Interviewer: How does an antibody grip a mostly polar helix, with acidic side chains at one end, basic ones toward the other and few aromatic rings nearby? That is the problem posed by this site on an antibiotic biosynthesis monooxygenase from Campylobacterales.

The target sequence is: MSIKVVLNLNVESSLKKEFLLFLDENLPNVRSFNGCKHIKVYFNEDSLTMAIDEFWENKEKHQQYIEFIKQNGLMQKLQSYLSKDLELSYFDILDI

The starting antibody Fv is: VH: EVQLVESGGGLIQPGGSLRLSCAASGLDFSISALSWVRQAPGKGLEWVSVINNGGNTYYADSVKGRFTISRDNSKNTLYLQMNSLRAEDTAVYYCARERILSLSWGQGTLVTVSS VL: DIQMTQSPSSLSASVGDRVTITCQASQDIDDDLNWYQQKPGKAPKLLIYDSDTLGTGVPSRFSGSGSGTDFTFTISSLQPEDIATYYCQQQFTARLTFGQGTRLEIK

This is the structural model for those sequences.
């Protein structure tokens, strides 16, 4: 069963431009990662907060992606653009 | 500036094999998602395949089982191995770098499959 | 796979005319729809991304709208240099797909 994954990010104001370039290069990799179904990014310019909204086949596939980016250093680089640690949440999809 | 240069196209008989190359510069190749898109003469654009930085691959149904996408990060080069070629594979083949908002395209290389 | 259906397949219009091209997706793709212009012998050029956002350096006579399954591309006042084939393309999934194209000619 598909699951919803939401990342909530607080973008460091001095690094906003560099962060958007990083996402521009890297999000196509997430969209094509084994088990990813869809990814969409939402950004609030006033608060510099971002939501990354994802659908995955299951939690295990998403955890494999997380381990991949921890091992290759992309998680550390992603965190380097943020003013706080990112927040990651998993949700079951309800038919309502 | 991003540059993508395709090579390896040519004339081949049906059933033959051909390998296309795409040399990339001006980008961080090792973290880029890369695609092949083709266009038969006088026809529309058809996505062929994608490979991401983790080696995940996807193929159009029309080429699955016959074509293999691969990359060599040490050479900044994307490949498309095309086996069991058919007349309908005749096209200009474009290399593309995927971005959130769009594709960045090469100039293409012509593959002609005929007797 | 997500199928993209463009209409019309071809059209002729005069300089100064308003031109409209439509694209329909076989499923909801949010606003993850791009429009490309391709001139003969050239690689496609991005005009519109995310359904309605103008690409860098693209003239303001080009515009797009829509979300979900139904999308529209508009040239507000056709210019001679706009002779091209136009493609919609979804970027909702990793298996990208294109519309079949709309060939635009000047009368």
């Amino acid at each position: 069963m598909s699951i919803k994954v939401v990342l909530n990010l607080n973008v460091e104001s001095s690094l906003k431009k560099e962060f958007l370039l990083f996402l521009d290069e890297n999000l196509p990799n997430v969209r094509s990662f084994n088990g990813c179904k869809h990814i969409k990014v939402y950004f609030n310019e006033d608060s510099l907060t971002m939501a990354i909204d994802e659908f995955w086949e299951n939690k295990e596939k998403h955890q494999q992606y997380i381990e991949f980016i921890k091992q290759n250093g992309l998680m550390q680089k992603l965190q380097s653009y943020l003013s706080k640690d990112l927040e990651l949440s998993y949700f079951d999809i309800l038919d309502i | 500036e991003v540059q993508l240069v395709e090579s390896g196209g040519g004339l081949i008989q049906p059933g033959g094999s051909l390998r296309l190359s795409c040399a990339a510069s001006g980008l961080d190749f090792s973290i880029s998602a890369l695609s092949w898109v083709r266009q038969a003469p006088g026809k529309g654009l058809e996505w062929v395949s994608v490979i991401n930085n983790g080696g995940n691959t996807y193929y159009a149904d029309s080429v699955k089982g016959r074509f293999t996408i691969s990359r060599d990060n040490s050479k900044n080069t994307l490949y498309l191995q095309m086996n069991s070629l058919r007349a309908e594979d005749t096209a200009v083949y474009y290399c593309a770098r995927e971005r959130i908002l769009s594709l960045s395209w090469g100039q293409g290389t012509l593959v002609t499959v005929s007797s | 796979d997500i199928q993209m259906t463009q209409s019309p397949s071809s059209l002729s219009a005069s300089v100064g005319d308003r031109v409209t091209i439509t694209c329909q997706a076989s499923q909801d793709i949010d606003d993850d729809l791009n429009w490309y212009q391709q001139k003969p012998g050239k690689a496609p050029k991005l005009l519109i991304y995310d359904s309605d956002t103008l690409g860098t350096g693209v003239p303001s006579r080009f515009s797009g709208s829509g979300s979900g399954t139904d999308f529209t591309f508009t040239i507000s006042s056709l210019q001679p240099e706009d002779i091209a084939t136009y493609y919609c393309q979804q970027q909702f999934t990793a298996r990208l797909t294109f519309g079949q194209g709309t060939r635009l000619e000047i009368k």

Designer: It has to replace water with suitable polar partners while fitting the surface closely. All structures and binding effects here come from prediction rather than measurement. Residues are numbered sequentially along each chain, and each trial modifies the incumbent, the best design so far.

Interviewer: What comes of heavy-chain p.Asn52Gln with p.Tyr58Leu?

Designer: In CDR-H2, Asn52 hydrogen-bonds to target Asn29 and Ser32, and Tyr58 to that serine's backbone. The pair is predicted to impair binding severely. No reliable bound arrangement emerges, so I can only suspect that the longer glutamine disrupts a close-fitting network.

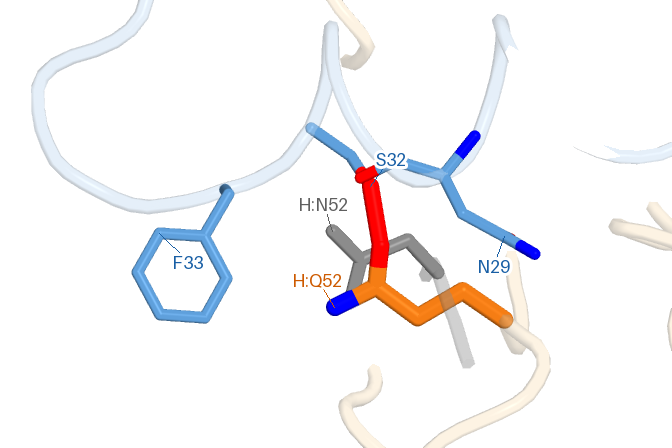
Heavy-chain p.Asn52Gln near target Asn29, Ser32 and Phe33, with the old side chain gray, the new one orange and target residues blue. In every panel, a dashed line is a polar contact in that particular model; the description keeps to bonds found in a majority of the models.

Interviewer: How about heavy-chain p.Asn53His and p.Arg99His, plus light-chain p.Asp32Glu?

Designer: Asn53 touches target Asn29 and Phe68, while Arg99 and Asp32 form salt bridges with target Asp24 and Lys40, respectively. This set is predicted to impair binding. His53 keeps the contacts, Glu32 adds a hydrogen bond to target His38, and His99 trades its bridge for a hydrogen bond. That trade might contribute, but no mutation is isolated.

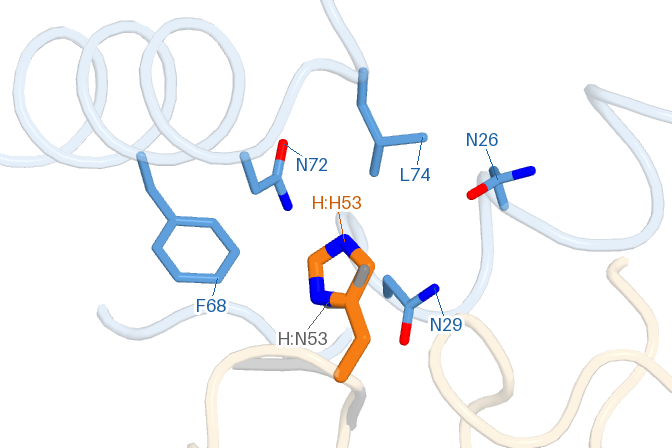
Heavy-chain p.Asn53His near target Asn29 and Phe68.

Interviewer: And heavy-chain p.Asn53Gln alone?

Designer: Asn53 rests against target Phe68 and Asn29, bonding to the latter through its backbone. Predicted binding is essentially unchanged. Glutamine preserves these contacts, probably because a backbone hydrogen bond depends little on side-chain length.

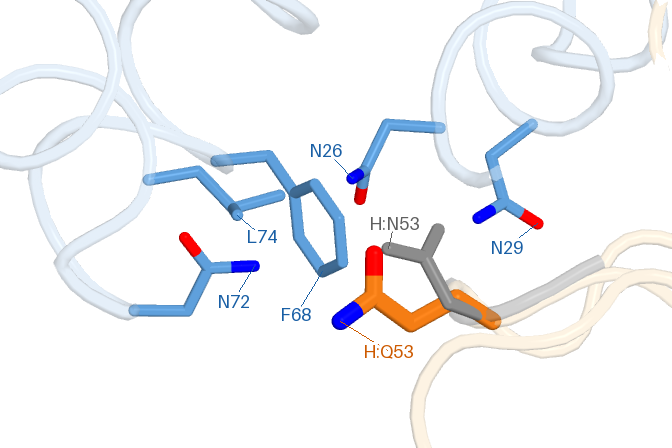
Heavy-chain p.Asn53Gln beside target Asn29 and Phe68.

Interviewer: What about light-chain p.Phe92Leu with p.Ala94Ile?

Designer: In CDR-L3, Phe92 lies against target His38 and bonds to it through the backbone, while Ala94 touches target Ser32. Together the mutations are predicted to impair binding greatly. Leu92 loses that bond, and Ile94 also reaches target Arg31. Light-chain Gln91 loses its bond to that arginine, and heavy-chain Asn56 leaves target Phe33, suggesting that the loops shift.

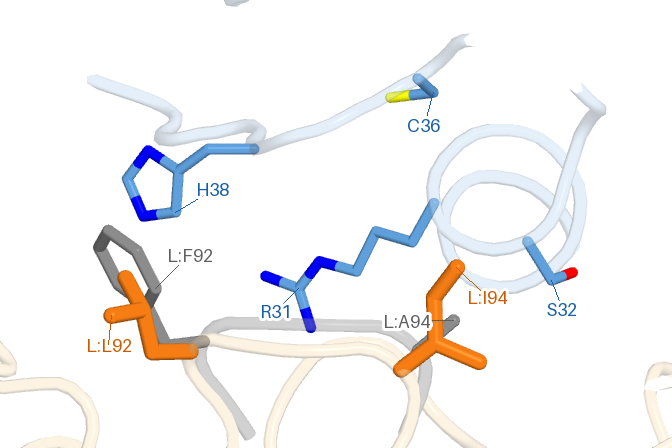
Light-chain p.Phe92Leu and p.Ala94Ile with target Arg31, Ser32 and His38.

Interviewer: What does light-chain p.Ala94His do by itself?

Designer: The alanine's methyl meets target Ser32. The prediction shows no appreciable change in binding. Histidine touches the same serine, so there seems to be room for a larger residue without any reward.

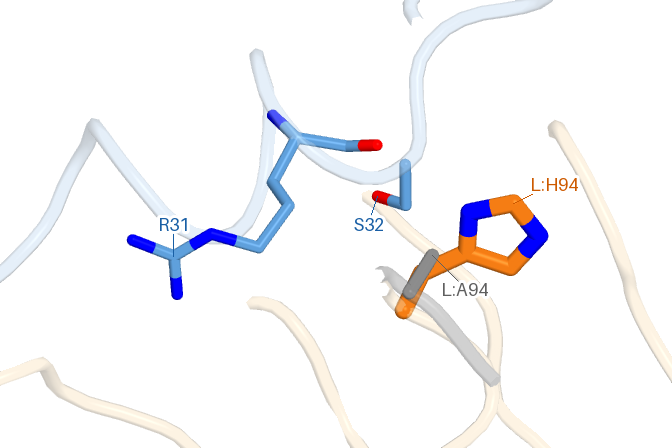
Light-chain p.Ala94His near target Arg31 and Ser32.

Interviewer: How does heavy-chain p.Arg99Lys fare with light-chain p.Gln91Asp?

Designer: Arg99 pairs with target Asp24, and Gln91 lies against target Arg31. The combination is predicted to impair binding. Lysine retains the salt bridge, while Asp91 keeps a backbone bond to the arginine but neither packs against it nor gains a bridge. Complementary charges alone apparently aren't enough.

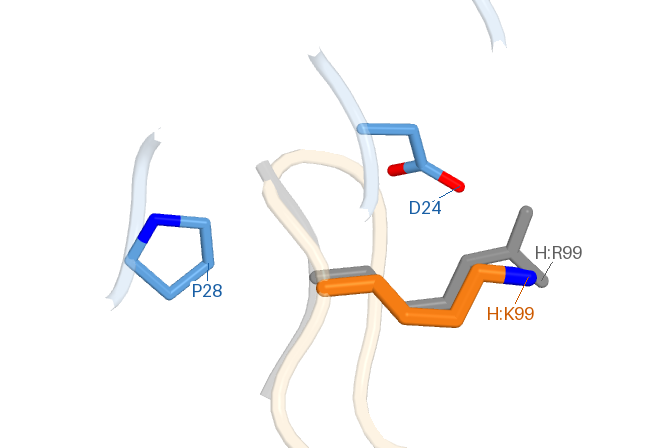
Heavy-chain p.Arg99Lys near target Asp24 and Pro28.

Interviewer: Take heavy-chain p.Asn56Gly with p.Tyr58Arg.

Designer: Asn56 contacts target Phe33, and Tyr58 leans on target Ser32. These are predicted to impair binding. Arg58 finds backbone hydrogen bonds at target Phe33 and Cys36, but Gly56 makes no lasting contact, and heavy-chain Asn52 lets go of target Ser32. The losses plausibly outweigh the new bonds.

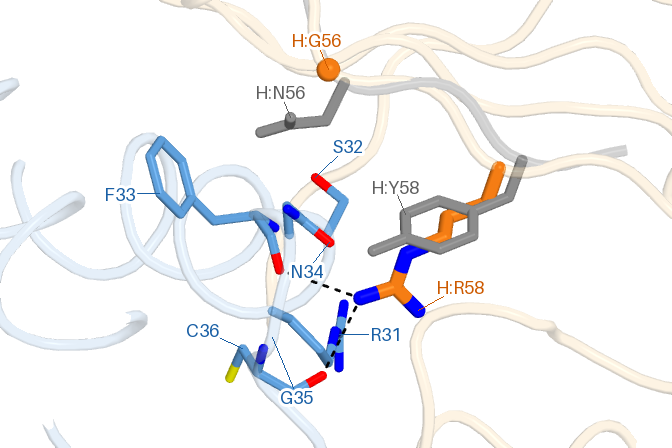
Heavy-chain p.Tyr58Arg and p.Asn56Gly near target Ser32, Phe33 and Cys36.

Interviewer: What follows from heavy-chain p.Asn53Lys, p.Glu98Thr and p.Leu101Gln?

Designer: Asn53 contacts target Asn29 and Phe68. In CDR-H3, Glu98 touches target Pro28 and pairs with target Arg31, while Leu101 grazes target Asp24. The trio is predicted to impair binding drastically. The model cannot place the antibody with confidence, so contacts offer no explanation.

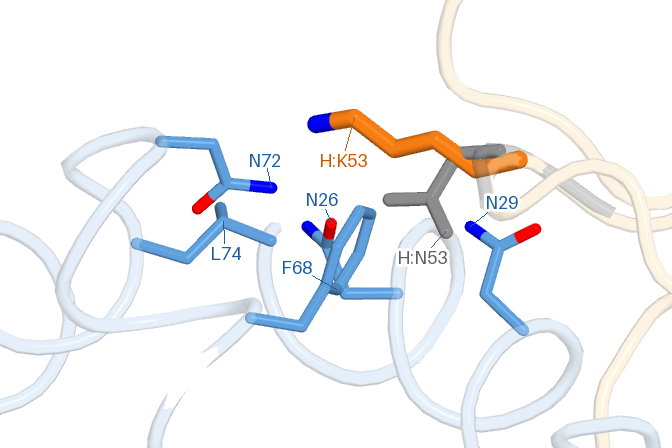
Heavy-chain p.Asn53Lys near target Asn29 and Phe68.

Interviewer: And heavy-chain p.Gly54Ala with p.Ile100His?

Designer: Gly54 only brushes target Phe68. Ile100 sits against target Asp24 and Leu27, with backbone bonds to the aspartate. This pair is predicted to improve binding and becomes the incumbent. Ala54 nestles against target Phe33 and Phe68, while His100 keeps the isoleucine's contacts and hydrogen-bonds to target Arg31. Either the methyl covering aromatic surface or the added polar contact could be responsible.

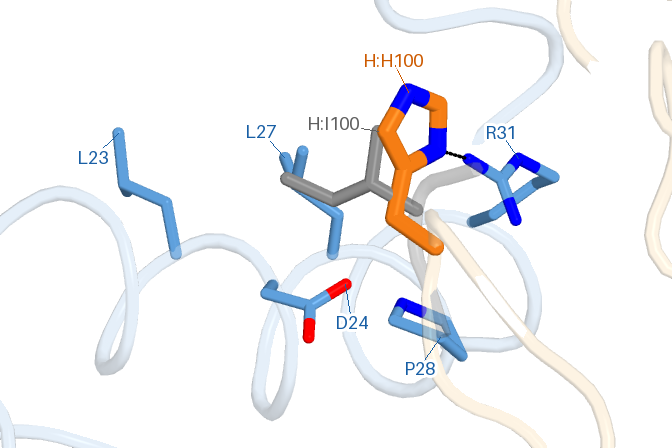
Heavy-chain p.Ile100His among target Asp24, Leu27 and Arg31.

Interviewer: What of heavy-chain p.Ser32Asn and p.Ala33Arg, with light-chain p.Phe92Leu?

Designer: In CDR-H1, Ser32 hydrogen-bonds to target Glu25 and Ala33 rests on target Pro28; light-chain Phe92 meets target His38. The three are predicted to impair binding. Arg33 bonds to target Pro28 and Ser32, and Leu92 still touches the histidine, but Asn32 loses the glutamate bond. Heavy-chain Asn52 and Glu98 lose packing, and light-chain Asp32 its salt bridge, so the bulky arginine may displace its neighbours.

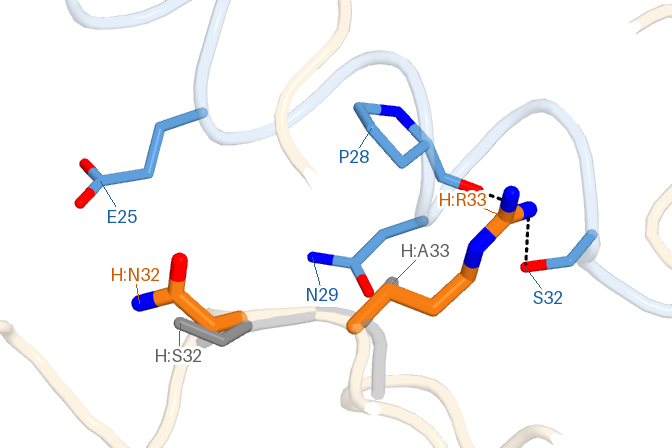
Heavy-chain p.Ala33Arg and p.Ser32Asn near target Glu25, Pro28 and Ser32.

Interviewer: Consider heavy-chain p.Asn53Ser and p.Arg99Glu, with light-chain p.Asp31Glu.

Designer: Asn53 touches target Asn29 and Phe68, Arg99 now bridges target Asp24 and Glu25, and Asp31 pairs with target Lys40. The set is predicted to impair binding sharply. Glu31 keeps its bridge, and Ser53 bonds to the asparagine but gives up packing. Glu99 puts negative charge beside target Asp24, from which heavy-chain Leu101 detaches. Repulsion is a likely contributor.

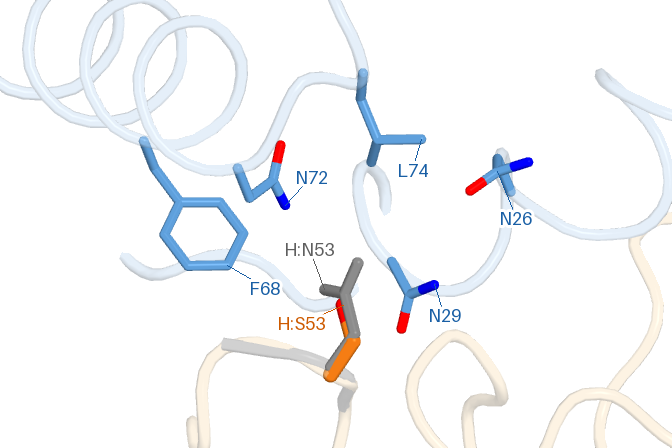
Heavy-chain p.Asn53Ser near target Asn29 and Phe68.

Interviewer: How do heavy-chain p.Glu98Arg and p.Arg99Trp behave with light-chain p.Thr93Pro?

Designer: Glu98 touches target Pro28, Arg99 engages target Asp24 and Glu25, and Thr93 skims target Arg31 and Lys37. They are predicted to impair binding heavily. Arg98 takes over the aspartate bridge and Pro93 meets the lysine, but Trp99 scarcely reaches target Pro28. Heavy-chain His100 loses its backbone bonds to target Asp24, which suggests a dislodged CDR-H3.

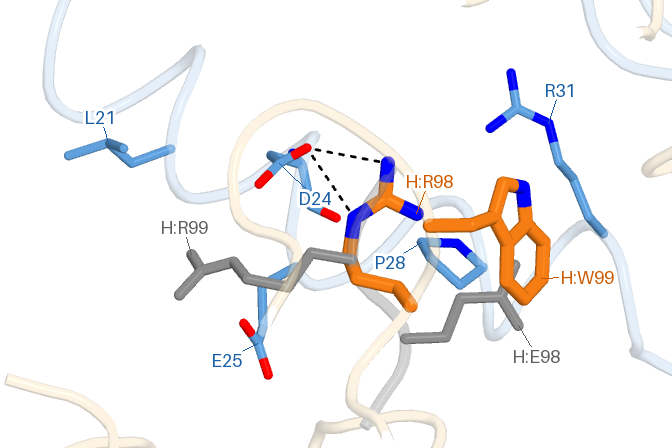
Heavy-chain p.Glu98Arg and p.Arg99Trp near target Asp24, Glu25 and Pro28.

Interviewer: And heavy-chain p.Arg99Leu with light-chain p.Phe92Tyr?

Designer: Arg99 bridges target Asp24 and Glu25, and Phe92 lies on target His38. Binding is predicted to stay about the same, so the incumbent stands. Leu99 packs against both acids, Tyr92 stays on the histidine, and light-chain Asp32 gains a hydrogen bond to it. Heavy-chain position 99 therefore seems not to require a salt bridge, although compensation is possible.

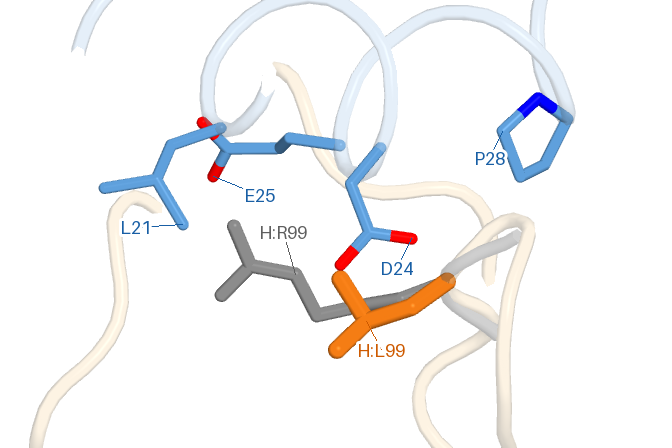
Heavy-chain p.Arg99Leu beside target Asp24 and Glu25.

Interviewer: What does heavy-chain p.Tyr58Met do?

Designer: Tyr58 packs against target Ser32 and bonds to its backbone. The mutation is predicted to improve binding and is carried forward. Methionine keeps only the packing, while heavy-chain Ala33 gains a backbone bond to target Asn29 and light-chain Ala94 reaches target Arg31. A flexible, unbranched side chain may let neighbouring loops settle closer.

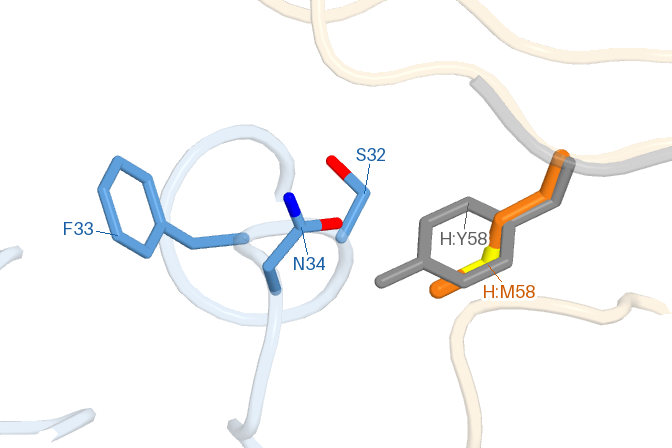
Heavy-chain p.Tyr58Met near target Ser32, Phe33 and Asn34.

Interviewer: How about light-chain p.Asp32Leu?

Designer: This CDR-L1 aspartate pairs with target Lys40. The replacement leaves predicted binding roughly where it is. Leucine loses the bridge and only grazes target His38. Perhaps light-chain Asp31, which also pairs with the lysine, suffices.

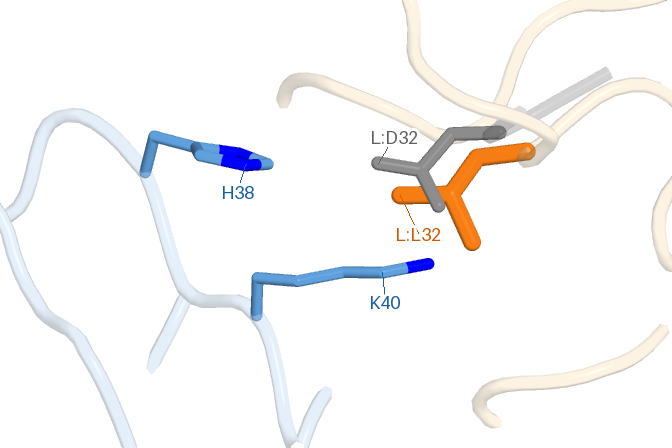
Light-chain p.Asp32Leu near target His38 and Lys40.

Interviewer: What happens with heavy-chain p.Gly55Leu plus light-chain p.Gln91Lys and p.Thr93Asn?

Designer: Gly55 has no persistent target contact, Gln91 rests on target Arg31, and Thr93 brushes target Arg31 and Lys37. The combination is predicted to improve binding and becomes the incumbent. Leu55 stays clear of the target, Lys91 and Asn93 make only glancing contacts, and heavy-chain Arg97 loses its bridge to target Glu25. The contacts don't explain this gain.

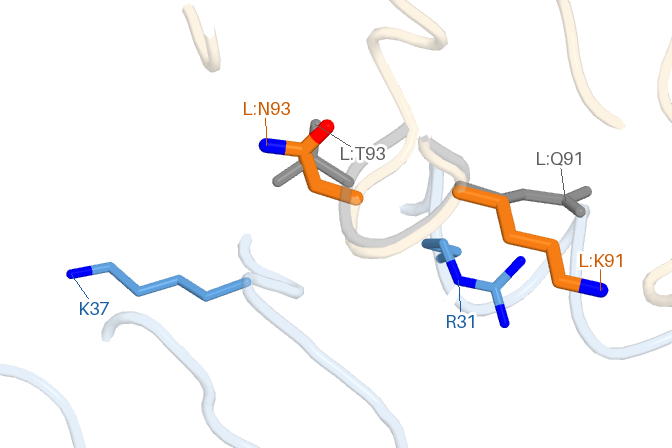
Light-chain p.Thr93Asn and p.Gln91Lys near target Arg31 and Lys37.

Interviewer: Which design comes out best overall?

Designer: That one, carrying heavy-chain p.Gly54Ala, p.Gly55Leu, p.Tyr58Met and p.Ile100His, and light-chain p.Gln91Lys and p.Thr93Asn. Together they are predicted to improve binding greatly over the start, with a confidently modelled interface.

Its sequence is: VH: EVQLVESGGGLIQPGGSLRLSCAASGLDFSISALSWVRQAPGKGLEWVSVINNALNTMYADSVKGRFTISRDNSKNTLYLQMNSLRAEDTAVYYCARERHLSLSWGQGTLVTVSS VL: DIQMTQSPSSLSASVGDRVTITCQASQDIDDDLNWYQQKPGKAPKLLIYDSDTLGTGVPSRFSGSGSGTDFTFTISSLQPEDIATYYCQQKFNARLTFGQGTRLEIK

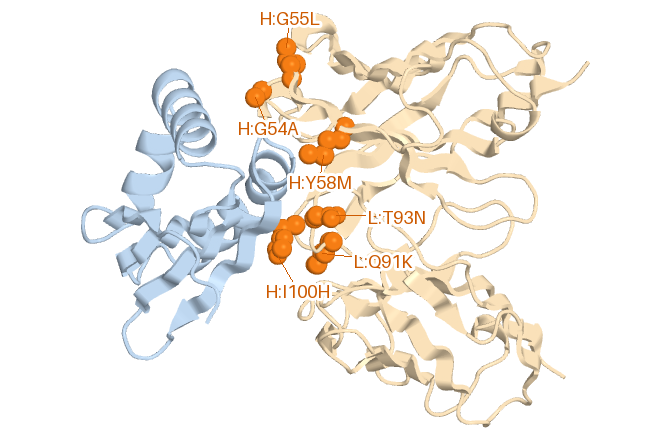
The final complex, with the target pale blue, the antibody pale orange and side chains that differ from the start as orange spheres.

Interviewer: So what does this target want from a binder?

Designer: The predictions favor a close fit along the target helix from Asp24 to Ser32. On the heavy chain, that means Asn52's short amide bonding to target Asn29 and Ser32, a small Ala33 over target Pro28, and backbone bonds from His100 and Leu101 to target Asp24, with the histidine also reaching target Arg31. Heavy-chain Ala54 offers a methyl to target Phe33 and Phe68, and flexible Met58, the only gain isolated by a single mutation, suits target Ser32.

On the light chain, they favor an aromatic ring at position 92 against target His38. An acid near target Lys40 persists throughout, though light-chain Asp32 itself appears dispensable. Heavy-chain Gln53 and light-chain His94 are tolerated.

Judging from combined mutations, the things to avoid are negative charge beside target Asp24, bulk at heavy-chain position 33, and changes that disturb heavy-chain Asn52 or the CDR-H3 backbone bonds. New contacts seldom pay in these predictions when they cost those anchors.